# Redesigning a minibinder for a NifU family protein

The target is a NifU family protein from Saprospirales.

Target sequence: MSTAEKNDLLQKIDTALNDVRPHLKVDGGNVEVVDITDDNIVKIKWVGTCVNCNMSEMTMRAGIEQTLRNKIPEIQSVEAINGLTIQNHP

Starting minibinder sequence: SSEMEEFYNKIIEMAKAGKDIPTIAFHLRGFVYFFLQNVKSLEELEEFKEILEKMKEVLKEYLSEENLKKMLKIYKEIEEELAYYEEKLKQ

A model of the two together, with the target as the first chain:
């Protein structure tokens, strides 16, 4: 896909992520879209530190994937480029 | 499995902490989606259904009547999706 088409799709994905962000922010986390491949694999980056978060990274990635695919059916899958940072509050 | 135990504990802990229903639902639906992508047998599906039922009974102890009503509507949607996948696995 062209650079302009890719940037437009990335902006649509970022907007769609706003449905997820309130649920992540409850625990101090957030997410950014960083890329989409020609095969429609969305690359995300975990942002922030998940305080007292017990949910697995795989479960959160899956929830994001379900949300994005419901809004943008051509998305194939979601992959994270980094690990989720978890901090237990003393 | 350890992922199943972690999922169970997270949902119950969110209810005990008073997290709102939309947040609890996001995590519950996310795990259901993850499980269904990886389920290989009717036995695994039945085990998951039993865990969801056990969780539902425990949630009754921690949620208000209003929040439990909202949560049970979410459970109904999940149960319908599991029934669809059960039929798919039989074929």
């Amino acid at each position: 896909m062209s650079t302009a088409e890719k940037n437009d799709l990335l902006q649509k994905i970022d907007t769609a992520l706003n449905d997820v962000r309130p649920h992540l922010k409850v625990d101090g986390g957030n997410v950014e879209v960083v890329d989409i491949t020609d095969d429609n694999i969305v690359k995300i980056k975990w942002v922030g530190t998940c305080v007292n978060c017990n949910m697995s990274e795989m479960t959160m990635r899956a929830g994001i994937e379900q949300t994005l695919r419901n809004k943008i059916p051509e998305i194939q899958s979601v992959e994270a480029i980094n690990g989720l940072t978890i901090q237990n509050h003393p | 499995s350890s992922e199943m135990e972690e999922f169970y504990n997270k949902i119950i802990e969110m209810a005990k902490a008073g997290k709102d229903i939309p947040t609890i639902a996001f995590h519950l639906r996310g795990f259901v989606y993850f499980f269904l992508q990886n389920v290989k047998s009717l036995e695994e599906l039945e085990e998951f259904k039993e865990i969801l039922e056990k969780m539902k009974e425990v949630l009754k102890e921690y949620l208000s009547e209003e929040n439990l009503k909202k949560m049970l509507k979410i459970y109904k949607e999940i149960e319908e999706e599991l029934a669809y996948y059960e039929e798919k696995l039989k074929q």

All structures and outcomes here come from computed predictions of the binding interface, not from measurements.

## H27W

Is H27W predicted to be deleterious to binding? No, it is predicted to be advantageous. The starting design, with histidine at this position in its second helix, finds no reliable placement on the target. With tryptophan it does, and the new ring lies against target L24, M55, T59 and M60. A broad indole probably covers this largely nonpolar patch better than a small, polar imidazole can. This variant becomes the working design.

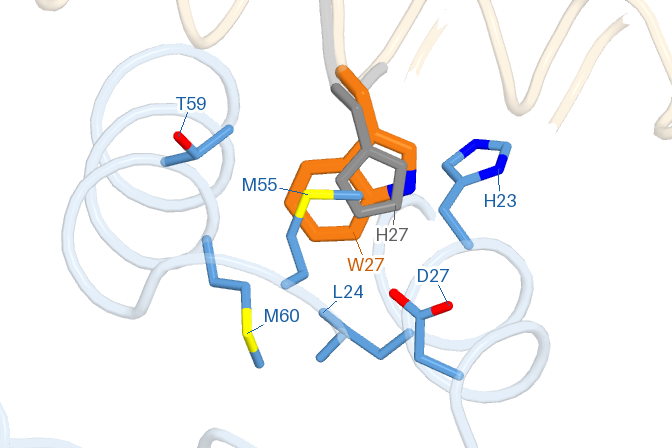
H27W near target H23, L24, M55, T59 and M60, with the old side chain gray, the new one orange and target residues blue. Here and below, any dashes link polar atoms that lie close in one sampled model; some don't hold up in repeat predictions, and the text doesn't count them.

## T23V

Would you estimate that T23V strengthens, weakens or preserves binding? It weakens it greatly, by this prediction. Binder T23, in helix 2, rests against target H23 and hydrogen-bonds to it, whereas the valine variant cannot be placed with confidence. Valine has nearly threonine's shape but lacks its hydroxyl, which suggests that the hydrogen bond matters. The change is dropped.

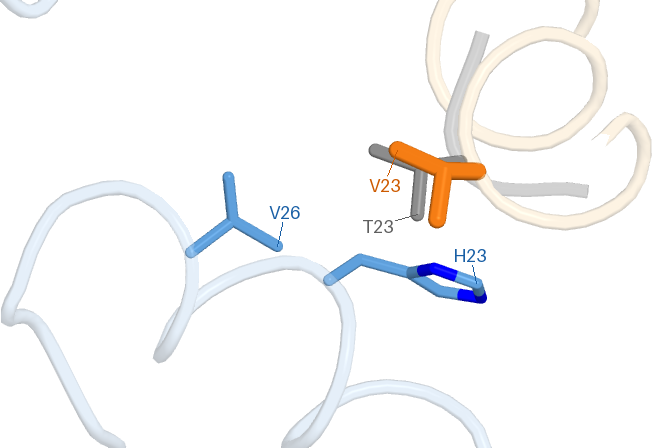
T23V beside target H23 and V26.

## F34M

How would you rate F34M for predicted affinity: positive, negative or null? Null, most likely. Binder F34, farther along helix 2, leans on target M58. Methionine keeps that contact and also reaches target T59 and A62, yet the design fares about the same. Either nonpolar side chain seems adequate, and F34 stays.

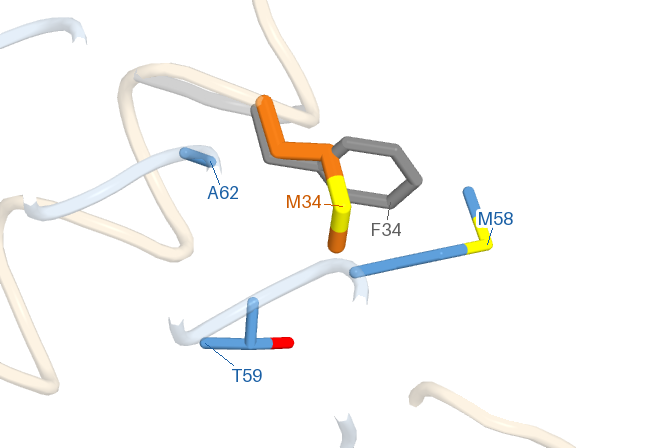
F34M with target M58, T59 and A62.

## F26H

Should we expect F26H to harm binding? Yes, it is predicted to be severely deleterious. Binder F26, in helix 2, nestles against target V20, H23 and G63, and with histidine no convincing complex forms. Glycine's lack of a side chain may leave a shallow seat on the target helix that suits a nonpolar ring better than a polar one. F26 is kept.

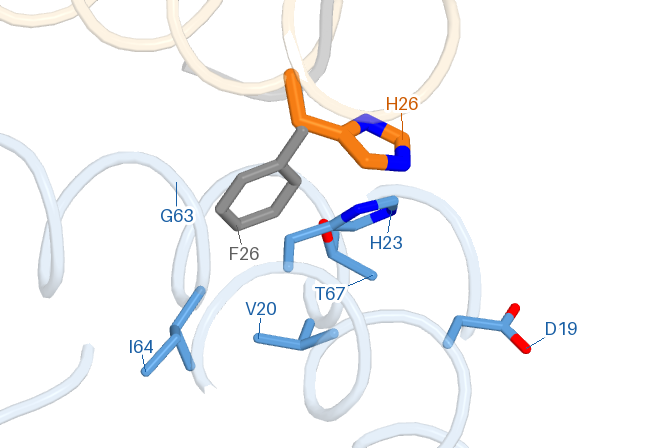
F26H laid onto the earlier design's pose, near target V20, H23 and G63.

## E3K

What is your best estimate for E3K: stronger, weaker or preserved binding? Weaker, by this estimate. The change reverses a charge in binder helix 1, but neither glutamate nor lysine touches the target consistently, so the contacts do not explain the loss. The working design retains E3.

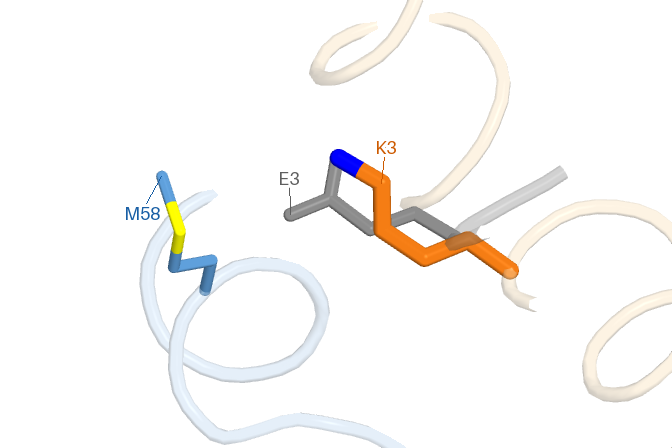
E3K shown with target M58.

## F26L

Is F26L positive, negative or null for modelled affinity? Strongly negative, most likely. The fit of binder F26 against target V20, H23 and G63 gives way to an uncertain binding arrangement. Leucine is nonpolar but branched, so hydrophobicity alone appears insufficient without the flat ring. The change is discarded.

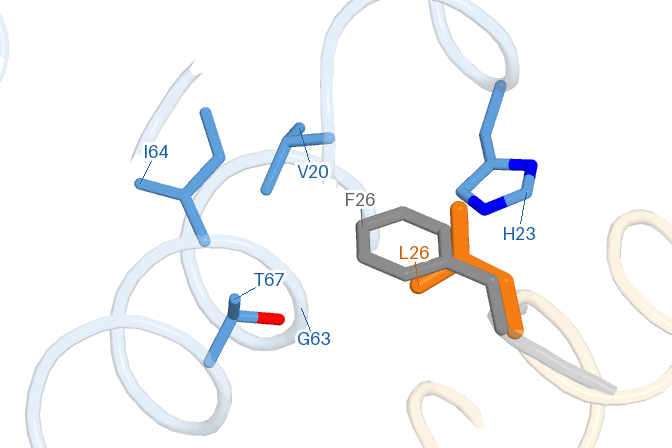
F26L laid onto the earlier design's pose, among target V20, H23, G63, I64 and T67.

## F26Y

Is F26Y deleterious to predicted binding? Yes, markedly so. Tyrosine preserves the ring that meets target V20, H23 and G63, yet the binder loses its well-defined placement. The added hydroxyl may crowd the site or be buried without a hydrogen-bond partner. Phenylalanine remains.

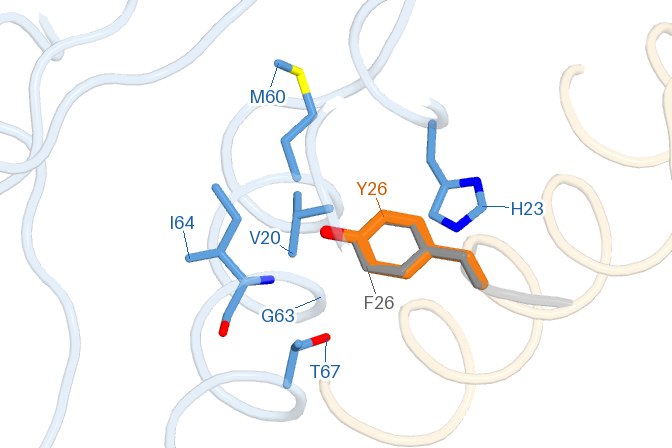
F26Y laid onto the earlier design's pose, near target V20, H23, M60 and G63.

## T23H/R29D

Do you expect T23H/R29D to strengthen, weaken or preserve binding? The pair strengthens it, by this estimate. Binder H23 keeps the contact and hydrogen bond that threonine makes with target H23, and extends to target V26. Binder D29, also in helix 2, only grazes target Q66, just as arginine does. Meanwhile, binder W27 gains a contact with target H23.

Histidine plausibly offers more surface while still hydrogen-bonding, but this round cannot separate the two changes. Both enter the working design.

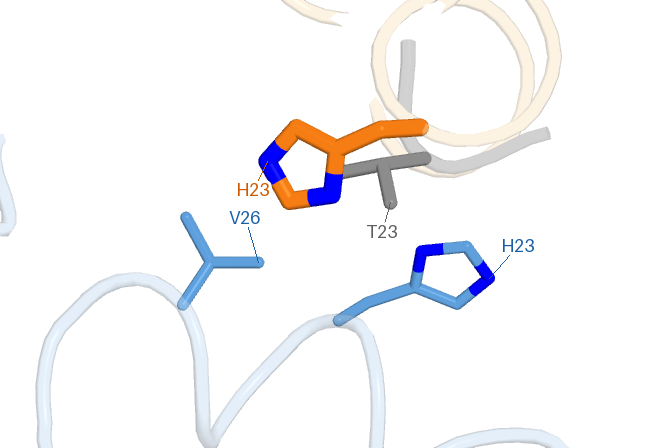
Binder change T23H beside target H23 and V26.

## E3M

Would you call E3M positive, negative or null for predicted affinity? Most likely null. Binder E3 has no lasting contact with the target, while methionine reaches from helix 1 to target M58. The two nonpolar side chains are chemically compatible, but their meeting brings no clear gain, and the change is not adopted in this round.

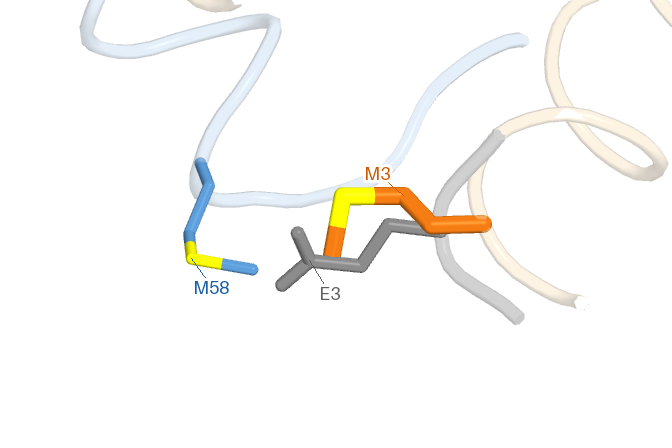
E3M next to target M58.

## F26E/F34L

Is F26E/F34L expected to damage binding? Yes, the predicted damage is large. Binder F26 normally contacts target V20, H23 and G63, and binder F34 contacts target M58, but the variant has no dependable position on the target. A carboxylate in the phenyl ring's seat is a likely cause, given the earlier changes there, though the leucine's share is unknown. Neither change is kept.

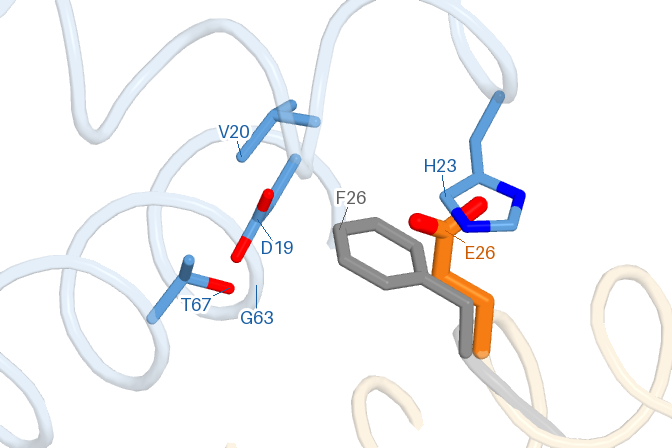
F26E laid onto the earlier design's pose, near target D19, V20, H23 and G63.

## F26K

By your estimate, does F26K strengthen, weaken or preserve binding? It weakens it sharply, according to the prediction. With lysine replacing the ring against target V20, H23 and G63, the complex again becomes uncertain. A flexible, charged chain probably cannot reproduce the fit of a rigid, nonpolar face. F26 stays.

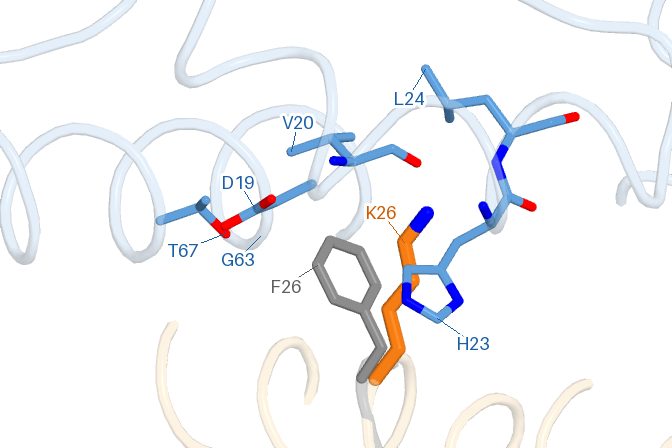
F26K laid onto the earlier design's pose, near target D19, V20, H23, L24 and G63.

## F26Y/Q37N

How does F26Y/Q37N rate for computed affinity: positive, negative or null? Very negative, most likely. In the working design, F26 meets target V20, H23 and G63, while Q37 in helix 2 hydrogen-bonds to target E65. The variant yields no trustworthy complex. The shorter asparagine might fail to reach that glutamate, but F26Y alone has a similar effect in an earlier round, so this says little about Q37N. Both are dropped.

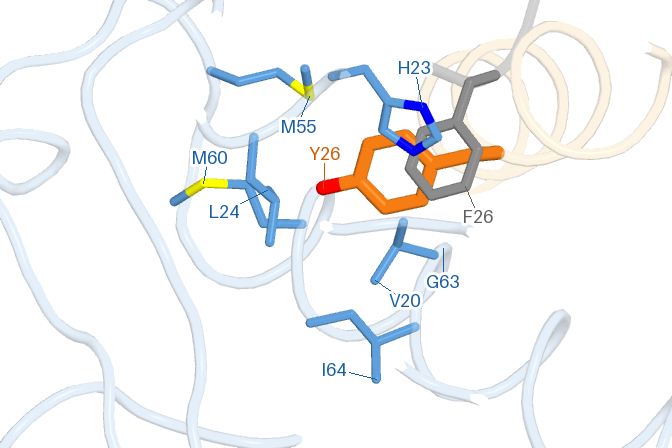
F26Y among target V20, H23, L24, M55, M60, G63 and I64.

## W27F

Is W27F deleterious to modelled binding? Yes, it is predicted to be deleterious. Binder W27 spans target H23, L24, M55, T59 and M60, whereas phenylalanine retains only M55. The smaller ring seems unable to bridge the patch, so tryptophan is kept.

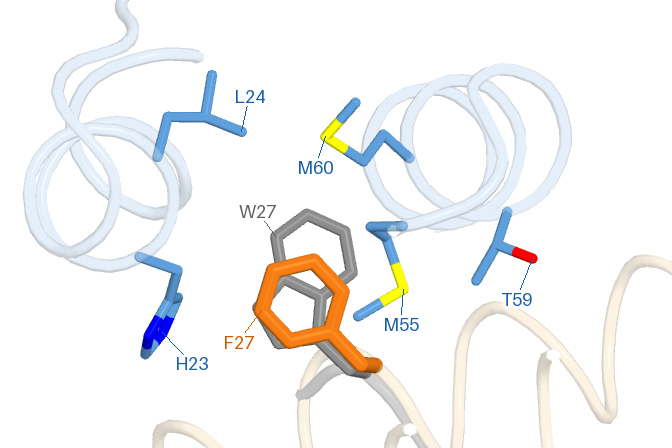
W27F with target H23, L24, M55, T59 and M60.

## F31Q

Could you estimate whether F31Q strengthens, weakens or preserves binding? It weakens it considerably, by this estimate. Binder F31, in helix 2, presses against target T59, and glutamine trades that contact for a hydrogen bond to the same residue. A polar group must shed water to form such a bond, so the gain may be too small to repay the lost aromatic packing. F31 remains.

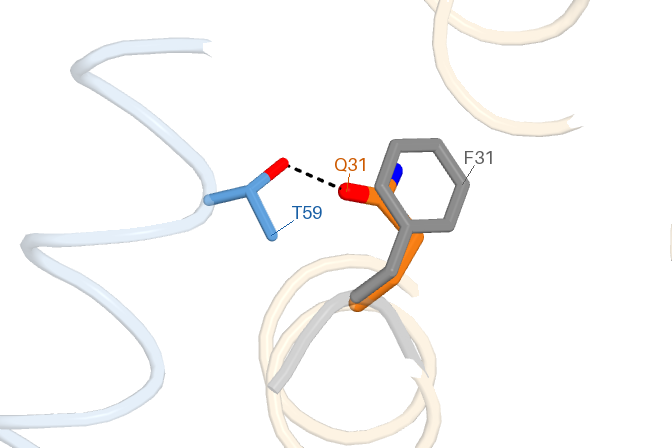
F31Q beside target T59.

## W27S

Would you rate W27S positive, negative or null for predicted affinity? Heavily negative, most likely. Without the indole lying across target H23, L24, M55, T59 and M60, the binder has no settled placement. Together with the histidine and phenylalanine results, serine suggests that this position needs a large hydrophobic surface. The working design keeps W27.

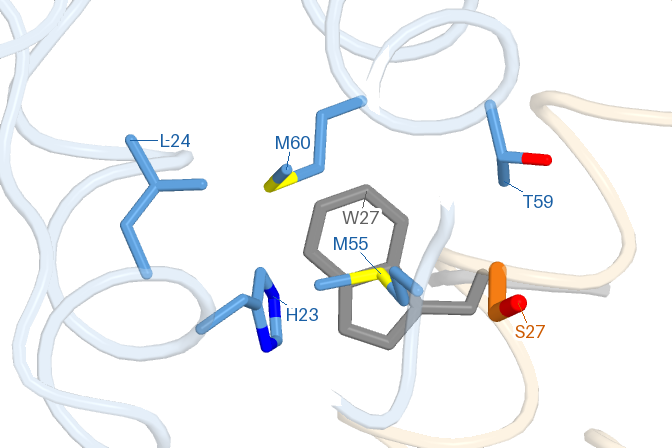
W27S with target H23, L24, M55, T59 and M60.

## G30A

Is G30A predicted to hurt binding? No, it is predicted to be highly advantageous. Glycine and alanine at this helix 2 position both merely brush target T59, A62, G63 and Q66, so the contacts do not account for the gain. Alanine favors helices much more than glycine does and may steady the segment carrying binder F26, W27 and F31. Its methyl group might also fill a small gap. G30A is carried forward.

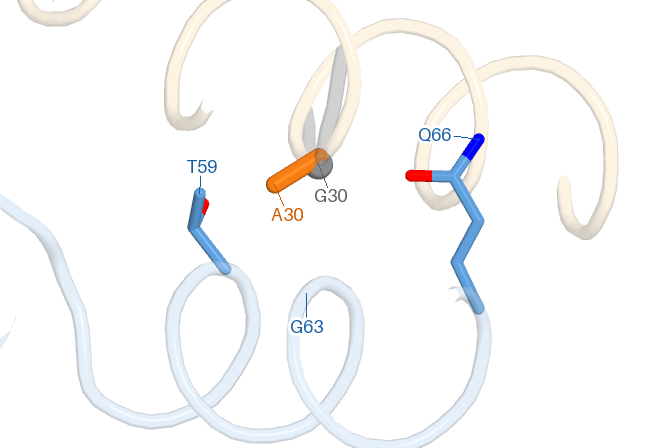
G30A facing target T59, G63 and Q66.

## E3M/I51F

What would you estimate for E3M/I51F: stronger, weaker or preserved binding? Stronger, by this prediction. Binder M3 lightly touches target M58, where glutamate has no regular partner. In binder helix 3, neither I51 nor F51 makes lasting contact with the target. The design improves even though binder Q37 loses its hydrogen bond to target E65.

E3M alone is neutral in an earlier working design, so F51 may contribute, perhaps through the binder's internal packing. Neither change is isolated in this background, however, and both are kept.

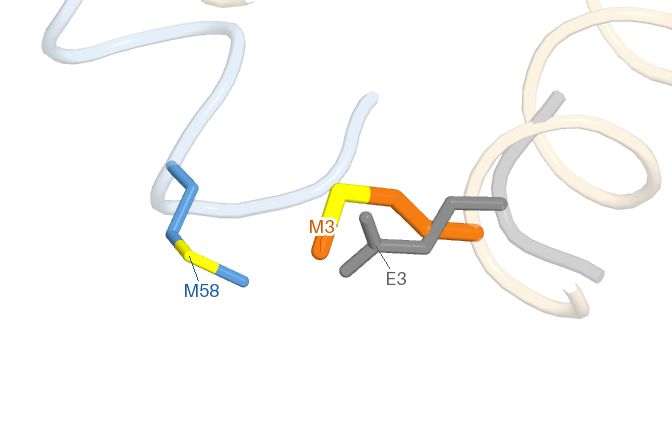
E3M shown with target M58.

## Q37R/E44Q

Is Q37R/E44Q positive, negative or null for expected affinity? Null, most likely. Binder Q37 now only skims target R69. Arginine forms a salt bridge with target E65 and a hydrogen bond to the backbone of target Q76, but it also brings positive charge close to target R69, which may cancel the benefit. Binder position 44, in helix 3, has no consistent target contact either way. Neither change is adopted.

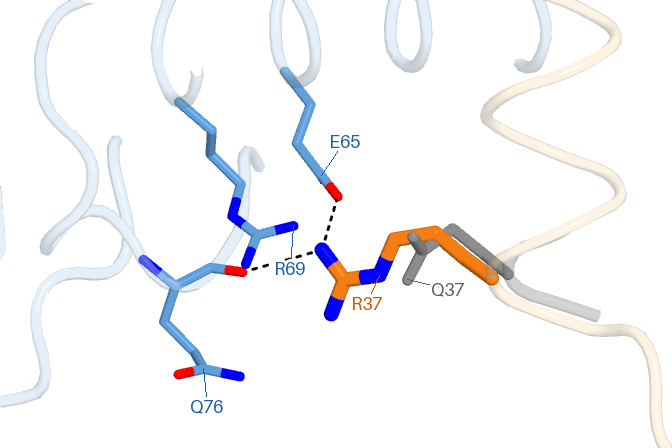
Q37R with target E65, R69 and Q76.

## The design with E3M/T23H/H27W/R29D/G30A/I51F

The best design overall carries these changes. It is predicted to bind far better than the start, with a confidently modelled interface.

Final sequence: SSMMEEFYNKIIEMAKAGKDIPHIAFWLDAFVYFFLQNVKSLEELEEFKEFLEKMKEVLKEYLSEENLKKMLKIYKEIEEELAYYEEKLKQ

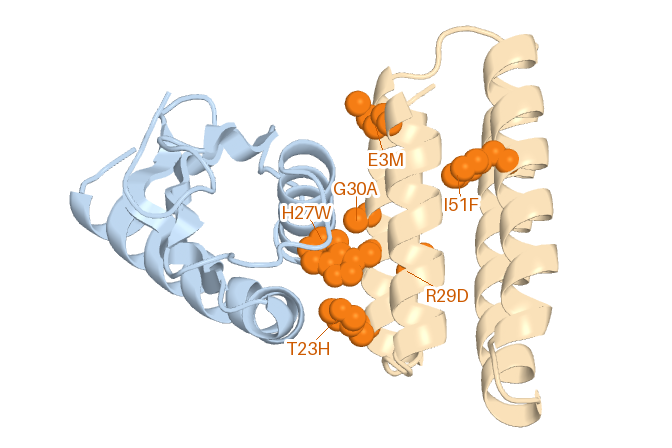
The whole final complex, with the target pale blue, the binder pale orange and side chains that differ from the start as orange spheres.

## What this target wants from a binder

The predictions favor an aromatic face on binder helix 2. Position 27 does best with tryptophan, which spans target H23, L24, M55, T59 and M60. Position 26 calls for phenylalanine against target V20, H23 and G63, and position 31 prefers phenylalanine to glutamine against target T59. Between them, alanine is strongly favored over glycine at position 30.

Around this core, binder position 23 appears to need a side chain that can hydrogen-bond to target H23, while position 34 accepts phenylalanine or methionine against target M58. Binder Y33 lies along target A62, E65 and Q66 and hydrogen-bonds to E65 and R69. From binder helix 1, F7 meets target M55, and K10 meets target N54 and M55. Binder Y33, F7 and K10 are never varied, so their preferences are untested.

The predictions argue against replacing binder F26, even with tyrosine, shrinking W27, removing the hydrogen-bonding group at position 23 or placing lysine at position 3. They favor preserving the close aromatic fit, since an extra contact, hydrogen bond or salt bridge does not by itself ensure better predicted binding.